# Designing a minibinder for a MADS-box domain

This site asks a binder to satisfy an exposed β-strand backbone, cover the nonpolar side chains of that strand and a neighbouring helix, and accommodate the charges around them. It belongs to a MADS-box domain-containing protein from Pentapetalae. Structures and outcomes here are computed, and no affinity has been measured.

Target sequence: MNIMVRGKIQMKRIENATSRQVTFSKRRNGLLKKAYELSVLCDAEVAVIIFSQKGRLYEFSSTEYVFLS

Starting 90-residue minibinder: QKDVLFLLIRKKKEDETEEEKKKFKKKIKKAKKKAKKAEGKKISKDKVLKKLQKFVEKRKNSKKAERIKKALNELVEYLKDWEVELDIDQ

Folding the sequences together gives this model.
């Protein structure tokens, strides 16, 4: 069962999101969804590391997590 | 000062050893260190596409080919927003 769960892999959330912050999360989650889909279709392991210009590090791995948005 | 993204991919094997899994985790650790320092060799989006296409073509399945092609194209579109470093284990 392929389940997307928002917010489960999360640094502490910043409540006062700007429009840029919302766009960043949307772009990140969309990318992670496609990377995961490709990993399943190709029987591959995928990891994505993102370091934002605000200094936050995000790490995702296809073998450890269902994607969170 | 763009956001930096590392994309790491390896083919999974049914009989893979713990050493092979550990090697990938070490690459992830290295990527995290490079990302925090804003270090890394960014590649052009054309080269990202070519490397991903090569990986996909080596692993294509005729029943999944169209789905793989669609997912690849969509992934490349998302990657345009980032400074990307790619580590593909062929």
């Amino acid at each position: 069962m392929n389940i997307m769960v928002r917010g489960k892999i999360q640094m502490k959330r910043i409540e006062n999101a700007t429009s840029r912050q919302v766009t960043f999360s949307k772009r990140r989650n969309g990318l992670l969804k496609k990377a995961y889909e490709l990993s399943v279709l190709c029987d591959a392991e995928v990891a994505v590391i993102i370091f934002s210009q605000k200094g936050r590090l995000y790490e995702f791995s296809s073998t450890e997590y269902v994607f969170l948005s | 000062q763009k956001d930096v993204l590392f994309l790491l991919i390896r083919k999974k094997k049914e009989d893979e050893t713990e050493e092979e899994k550990k090697k990938f985790k070490k690459k992830i650790k290295k990527a995290k260190k490079k990302a925090k320092k804003a270090e890394g060799k960014k590649i052009s989006k054309d080269k990202v596409l070519k490397k991903l296409q090569k990986f996909v073509e080596k692993r294509k399945n005729s029943k999944k080919a169209e789905r793989i092609k669609k997912a690849l194209n969509e992934l490349v579109e998302y990657l345009k927003d980032w400074e990307v470093e790619l580590d593909i284990d062929q």

The binder's strand, from V4 to K11, runs antiparallel to target E45–F51. Its first helix lies across the target's sheet, its second reaches target C42 and A44, and its third follows the target helix from R27 to L41. Residues belong to the binder unless marked as the target's.

Each candidate is made from the current lead, initially the starting design, and compared with it. Substitutions come in pairs, so their separate effects are usually uncertain.

## Candidate 1: K11P+F55M

K11P+F55M is predicted to destabilize the complex severely. In the current lead, K11 ends the strand with a salt bridge to target D43, while F55 in the second helix covers target C42 and A44. Proline removes a charge and a backbone NH, and methionine replaces a rigid ring with a flexible chain. Either could matter, but the candidate has no reliable bound model to inspect.

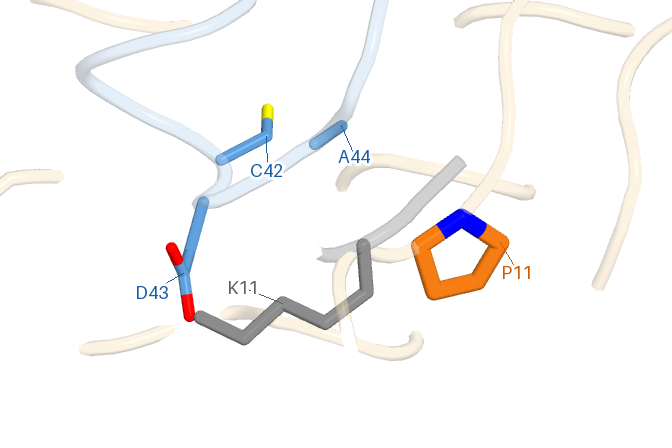
K11P near target C42, D43 and A44, with the old side chain gray, the new one orange and target residues blue. Here and below, any dashes link polar atoms that lie close in one sampled model; the discussion ignores those that don't recur across predictions.

## Candidate 2: F6V+D81E

F6V+D81E is predicted to weaken binding. Strand position 6 keeps its backbone hydrogen bond to target I49. In the third helix, D81 rests against target R27, which the longer glutamate only grazes. That looser contact or the loss of aromatic bulk on the strand may be responsible.

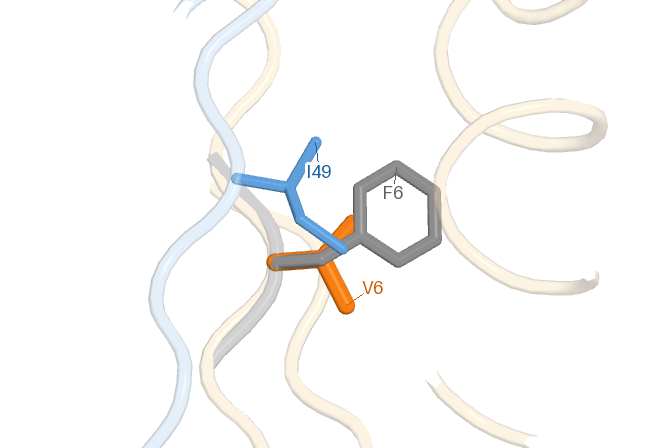
F6V beside target I49.

## Candidate 3: K11A+L75K

For K11A+L75K, the predicted effect is strongly negative. Alanine cannot make the salt bridge to target D43. L75 in the third helix sits against target K34 and A35, so lysine would bring positive charge into a largely nonpolar seam beside another lysine. This is an inference, since the candidate cannot be placed with confidence.

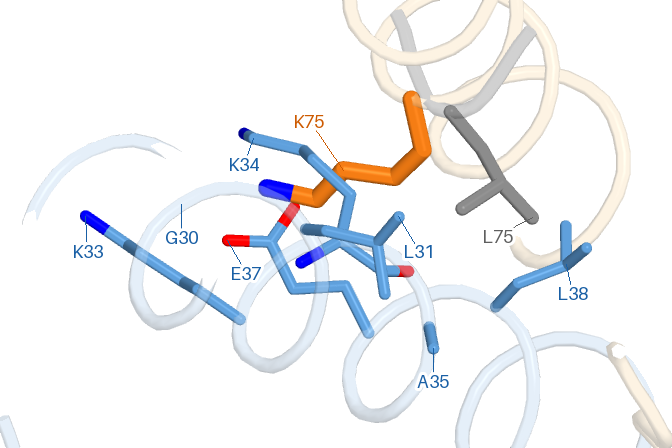
L75K overlaid on the earlier design's pose, near target L31, K34, A35 and L38.

## Candidate 4: L72Q+E74Y

L72Q+E74Y is predicted to destabilize the complex. Both positions lie in the third helix. Glutamine gives up the faint contact of L72 with target L38, and tyrosine still touches target K34 but cannot form the salt bridge that E74 makes. Q1 gains contact with target Q53, while K11, Y78 and W82 lose interactions with target D43, K34 and R27, respectively. Lost charge pairing is a plausible cause.

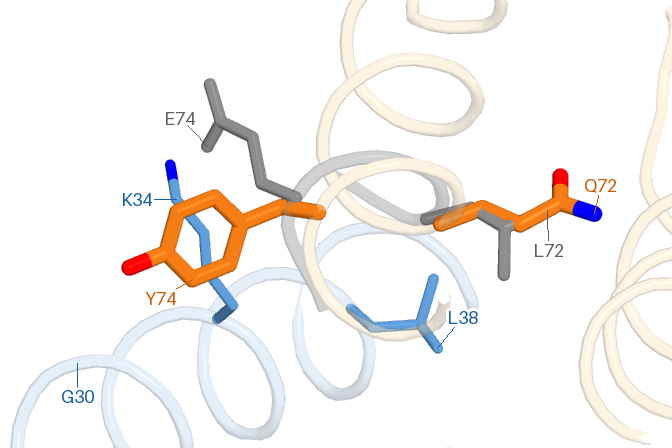
E74Y and L72Q with target G30, K34 and L38.

## Candidate 5: F24K+F55H

F24K+F55H is predicted to weaken binding sharply. F24 in the first helix covers target E45 and A47, and F55 covers target C42 and A44. No dependable pose emerges, even though lysine could in principle pair with target E45. Nonpolar cover over these small alanines may be worth more than an extra charge.

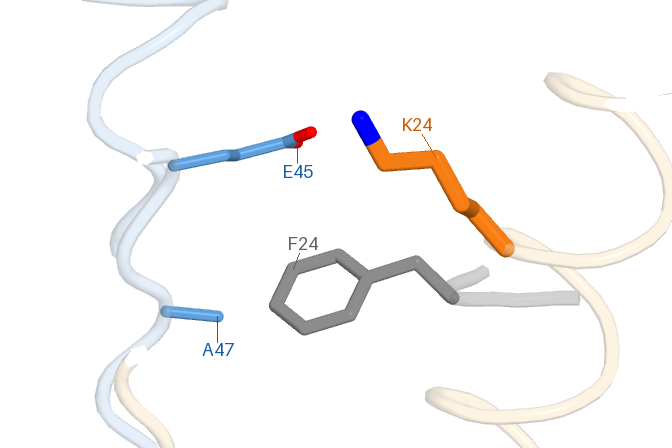
F24K superimposed on the earlier design's pose, beside target E45 and A47.

## Candidate 6: L49R+W82Y

L49R+W82Y is predicted to stabilize the complex. Position 49 in the second helix has no consistent target contact in either form. In the loop after the third helix, W82 touches target F24, R27 and I50, whereas tyrosine settles against target L31 and I50.

V56 gains target L38 and C42, and binder F24 gains target V46, while I9, L79 and D81 lose contacts. The smaller ring may let the helices seat better, though an indirect effect of R49 is possible. Both substitutions are carried forward in the new lead.

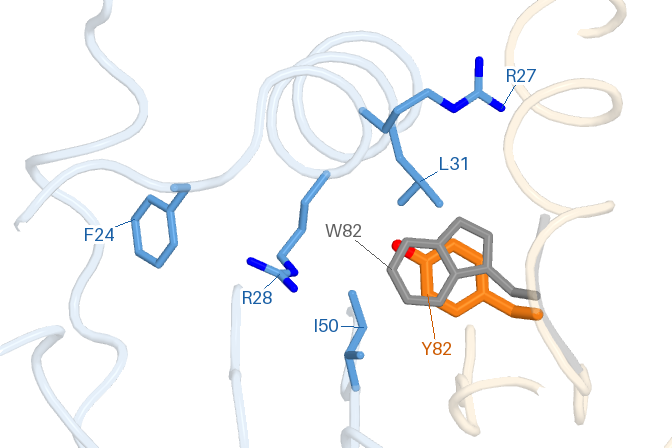
W82Y among target F24, R27, R28, L31 and I50.

## Candidate 7: K12L+Y78L

K12L+Y78L leaves predicted binding about the same. Just past the strand, L12 keeps the backbone hydrogen bond to target D43 and the contacts with target D43–E45. In the third helix, Y78 spans target R27, G30, L31 and K34, but leucine reaches only target L31, suggesting that the ring's wider coverage adds little. The current lead stays.

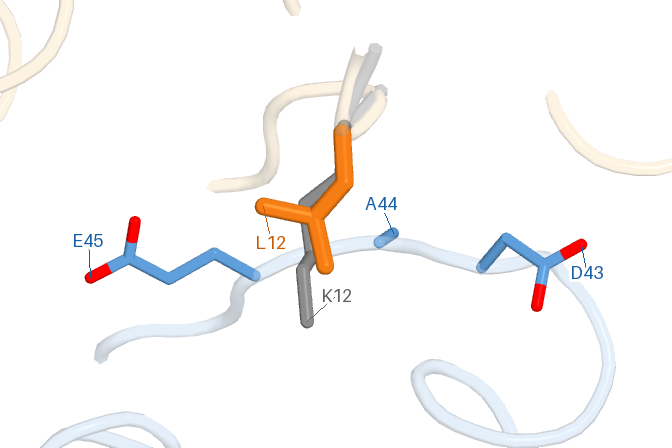
K12L alongside target D43, A44 and E45.

## Candidate 8: K2M+R10L

The predicted effect of K2M+R10L is large and negative. Position 2, in the opening loop, only brushes target Q53 either way. R10 holds target E45 through a backbone hydrogen bond, side-chain packing and a salt bridge, while leucine merely skims target E45 and V46.

The K11 salt bridge and the V56 contacts also disappear, and E74 approaches the like-charged target E37. Despite new contacts from D3 and R59, the pattern suggests that R10 helps hold this end of the strand in place.

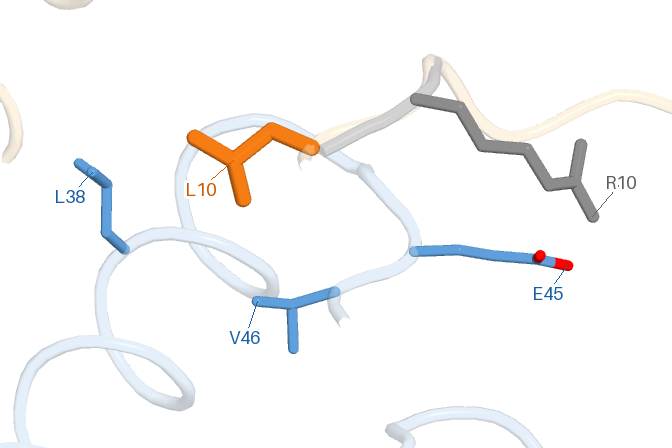
R10L near target L38, E45 and V46, with the old binder laid onto the new pose.

## Candidate 9: Q1L+V4M

Q1L+V4M has a neutral predicted effect. At the N terminus, a backbone hydrogen bond to target Q53 gives way to leucine packing against that residue. M4 preserves the strand's hydrogen bond to target F51, as expected for an interaction made by the backbone. K36 loses target F51 at no evident cost.

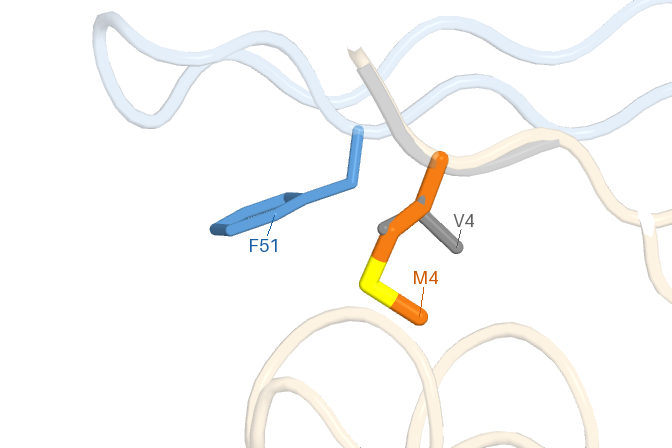
V4M next to target F51.

## Candidate 10: K32R+Y78L

K32R+Y78L is predicted to leave the complex about as stable. K32 in the first helix lies across target I49, L57 and E59. Arginine packs only against target L57 but keeps the salt bridge to target E59, which may be the more useful interaction. L78 again retains only target L31.

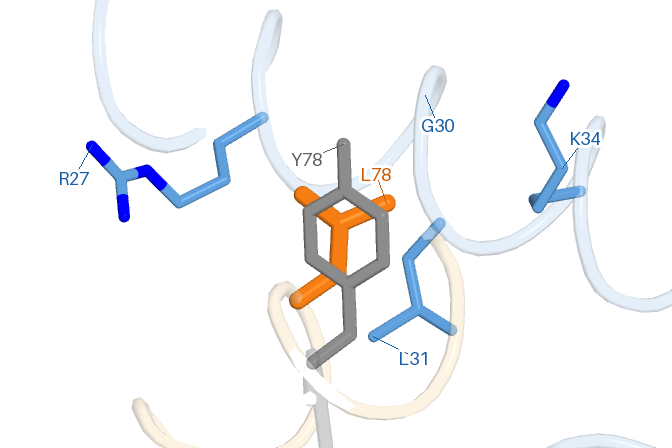
Y78L facing target R27, G30, L31 and K34.

## Candidate 11: R59L+L72I

With R59L+L72I, predicted binding hardly changes. Position 59 in the second helix contacts target C42 with or without a charge, and I72 remains as marginal to target L38 as leucine is. I9 regains target V46, while binder F24 and V56 lose the contacts gained in candidate 6, so those alone are unlikely to explain that improvement.

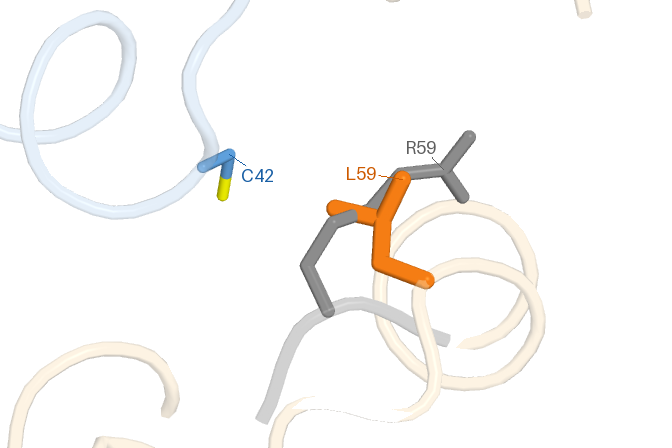
R59L beside target C42.

## Candidate 12: K12E+Y82F

The predicted effect of K12E+Y82F is neutral. E12 keeps its backbone bond and packing, although it puts negative charge near target E45. R10 packs less against that glutamate and K11 loses its salt bridge, so the K11 bridge appears dispensable here. F82 contacts target L31 and I50 as tyrosine does, suggesting that the ring matters more than the hydroxyl.

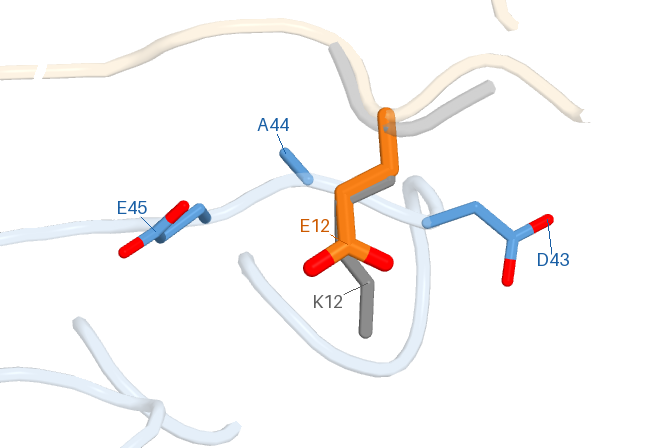
K12E near target D43, A44 and E45.

## Candidate 13: L75F+Y78L

L75F+Y78L makes no clear difference to predicted stability. F75 extends the leucine's contacts with target L31 and A35 to include target K34 and L38, while L78 again covers less than tyrosine. A71 and L79 gain contacts with the target helix as L5 and V56 lose theirs. The extra bulk seems to redistribute packing without improving it.

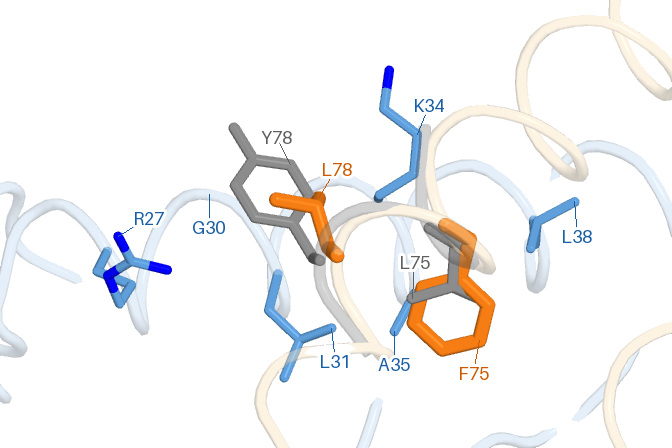
L75F and Y78L against target R27, G30, L31, K34, A35 and L38.

## Candidate 14: V4L+I28V

V4L+I28V is predicted to strengthen binding. L4 retains the backbone hydrogen bond to target F51. In the first helix, I28 rests on target A47, whereas the shorter valine only lightly touches target A47, I49 and E59. I9 gains target V46, but F6, binder F24 and K36 lose packing against target I49, V46 and F51, respectively. These contacts do not explain the gain. The candidate becomes the current lead, with both substitutions kept.

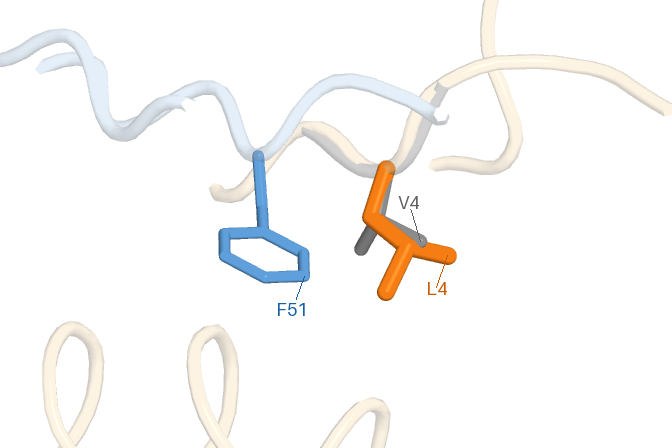
V4L beside target F51.

## Candidate 15: K26R+A71V

For K26R+A71V, the predicted effect is negligible. Position 26 in the first helix stays out of the interface. In the third helix, valine turns the glancing contacts of A71 with target K34, E37, L38 and L41 into close packing. E74 also comes near target E37, and repulsion there may offset the fuller fit.

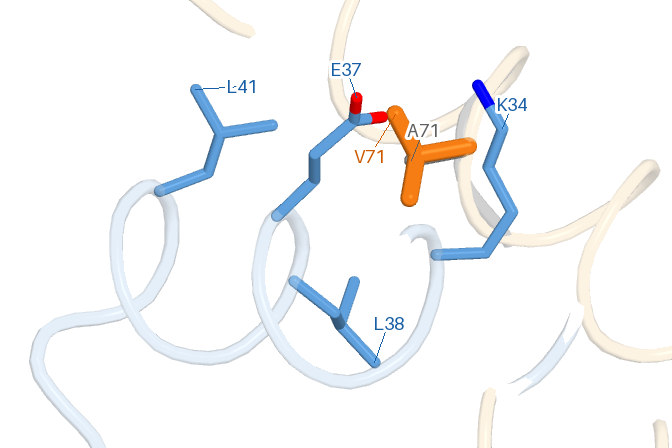
A71V among target K34, E37, L38 and L41.

## Candidate 16: F6M+R10Q

F6M+R10Q is predicted to weaken binding. Both strand positions keep their backbone hydrogen bonds, to target I49 and E45. Glutamine, however, loses the arginine's packing and salt bridge with target E45, and K12 loses a salt bridge that it makes with target D43 in the current lead. This fits the result for R10L, but F6V also appears in an unfavorable pair, so either substitution could contribute.

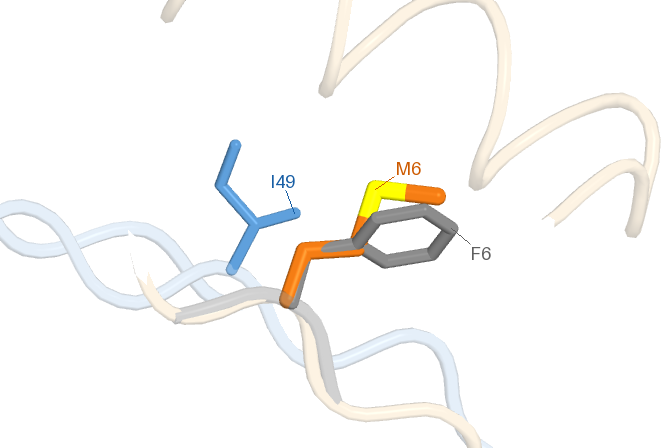
F6M next to target I49.

## Candidate 17: K12L+K32R

Predicted binding is essentially unchanged by K12L+K32R. L12 gives up the salt bridge to target D43 while preserving the backbone bond and packing, again suggesting that charge is optional here. R32 packs less widely than lysine but keeps its pairing with target E59, and K36 gains contact with target L57.

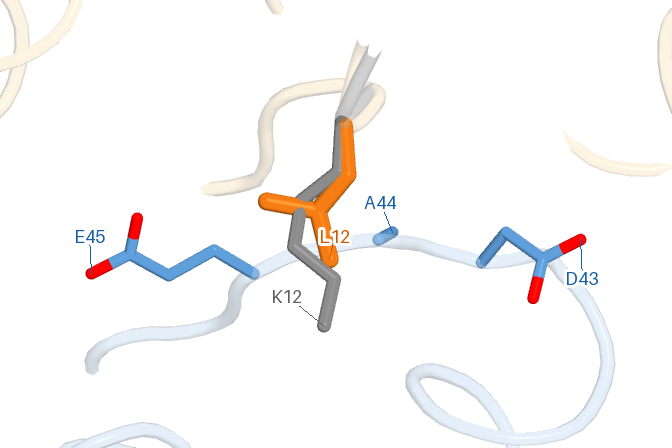
K12L against target D43, A44 and E45.

## Candidate 18: I9M+L75I

I9M+L75I is predicted neither to stabilize nor to destabilize the complex. On the strand, methionine takes over the isoleucine's contact with target V46. I75 keeps target K34 and A35 and exchanges target L31 for L38, while L5 loses target L31 and Y78 loses target K34. Both substituted positions appear to accept different nonpolar shapes.

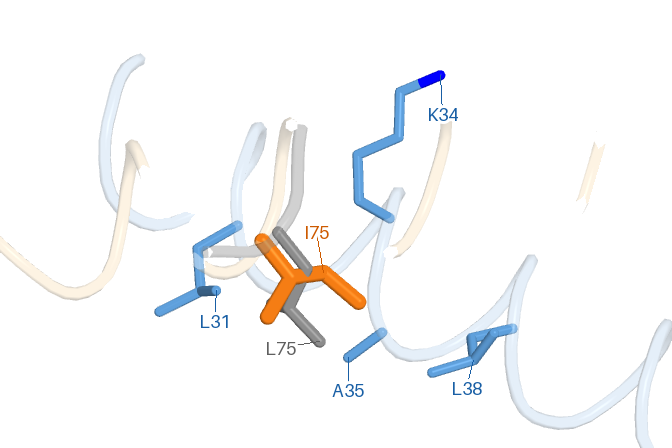
L75I near target L31, K34, A35 and L38.

## Candidate 19: F24H+K32P

F24H+K32P is predicted to destabilize the complex greatly. Histidine makes the ring covering target E45 and A47 more polar. Proline removes the side chain that spans target I49 and L57 and pairs with target E59, and it may also disrupt the first helix. With no trustworthy bound structure, these explanations remain tentative.

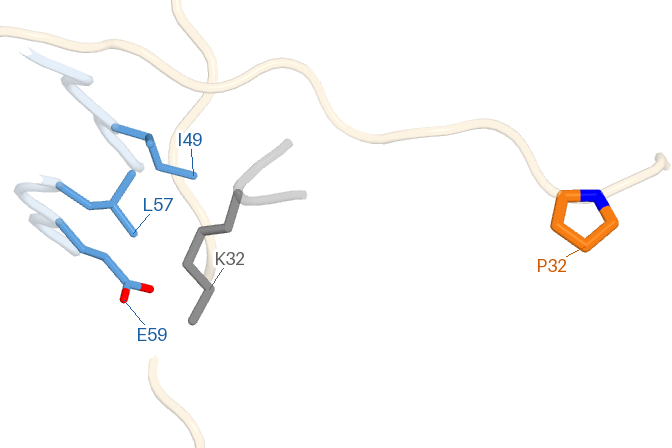
K32P placed on the earlier design's pose, near target I49, L57 and E59.

## The final design

The best design is candidate 14, which carries V4L, I28V, L49R and W82Y. It is predicted to bind more strongly than the starting design, and its interface is modelled with confidence.

Final sequence: QKDLLFLLIRKKKEDETEEEKKKFKKKVKKAKKKAKKAEGKKISKDKVRKKLQKFVEKRKNSKKAERIKKALNELVEYLKDYEVELDIDQ

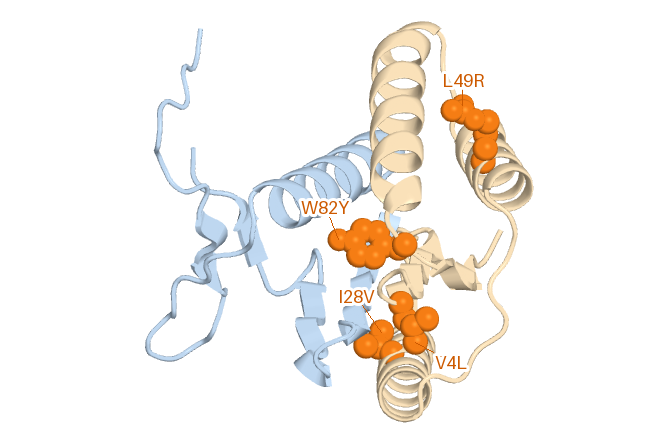
The final complex, with the target pale blue, the binder pale orange and side chains that differ from the start shown as orange spheres.

## What this target wants from a binder

The predictions favor a strand whose backbone pairs with target F51, I49, A47, E45 and D43 through positions 4, 6, 8, 10 and 12. Arginine at 10 suits target E45, and phenylalanine is the safest choice at 6. Position 12 tolerates positive, negative and nonpolar side chains.

Around the strand, the models favor nonpolar cover: phenylalanine at 24 and 55 over target A47 and A44, leucine, isoleucine or phenylalanine at 75 against the target helix, and tyrosine or phenylalanine at 82 against target L31 and I50. Leucine can replace Y78. At the edges, they favor lysine or arginine at 32 for target E59 and glutamate at 74 for target K34.

Although each is tested only as part of a pair, the changes to avoid on these predictions are removing R10 or E74, putting polar or charged side chains at 24, 55 or 75, and placing proline in the strand or first helix. Replacing K11 or F55 at all looks risky. Extra packing alone, as with V71 or F75, brings no predicted gain in binding.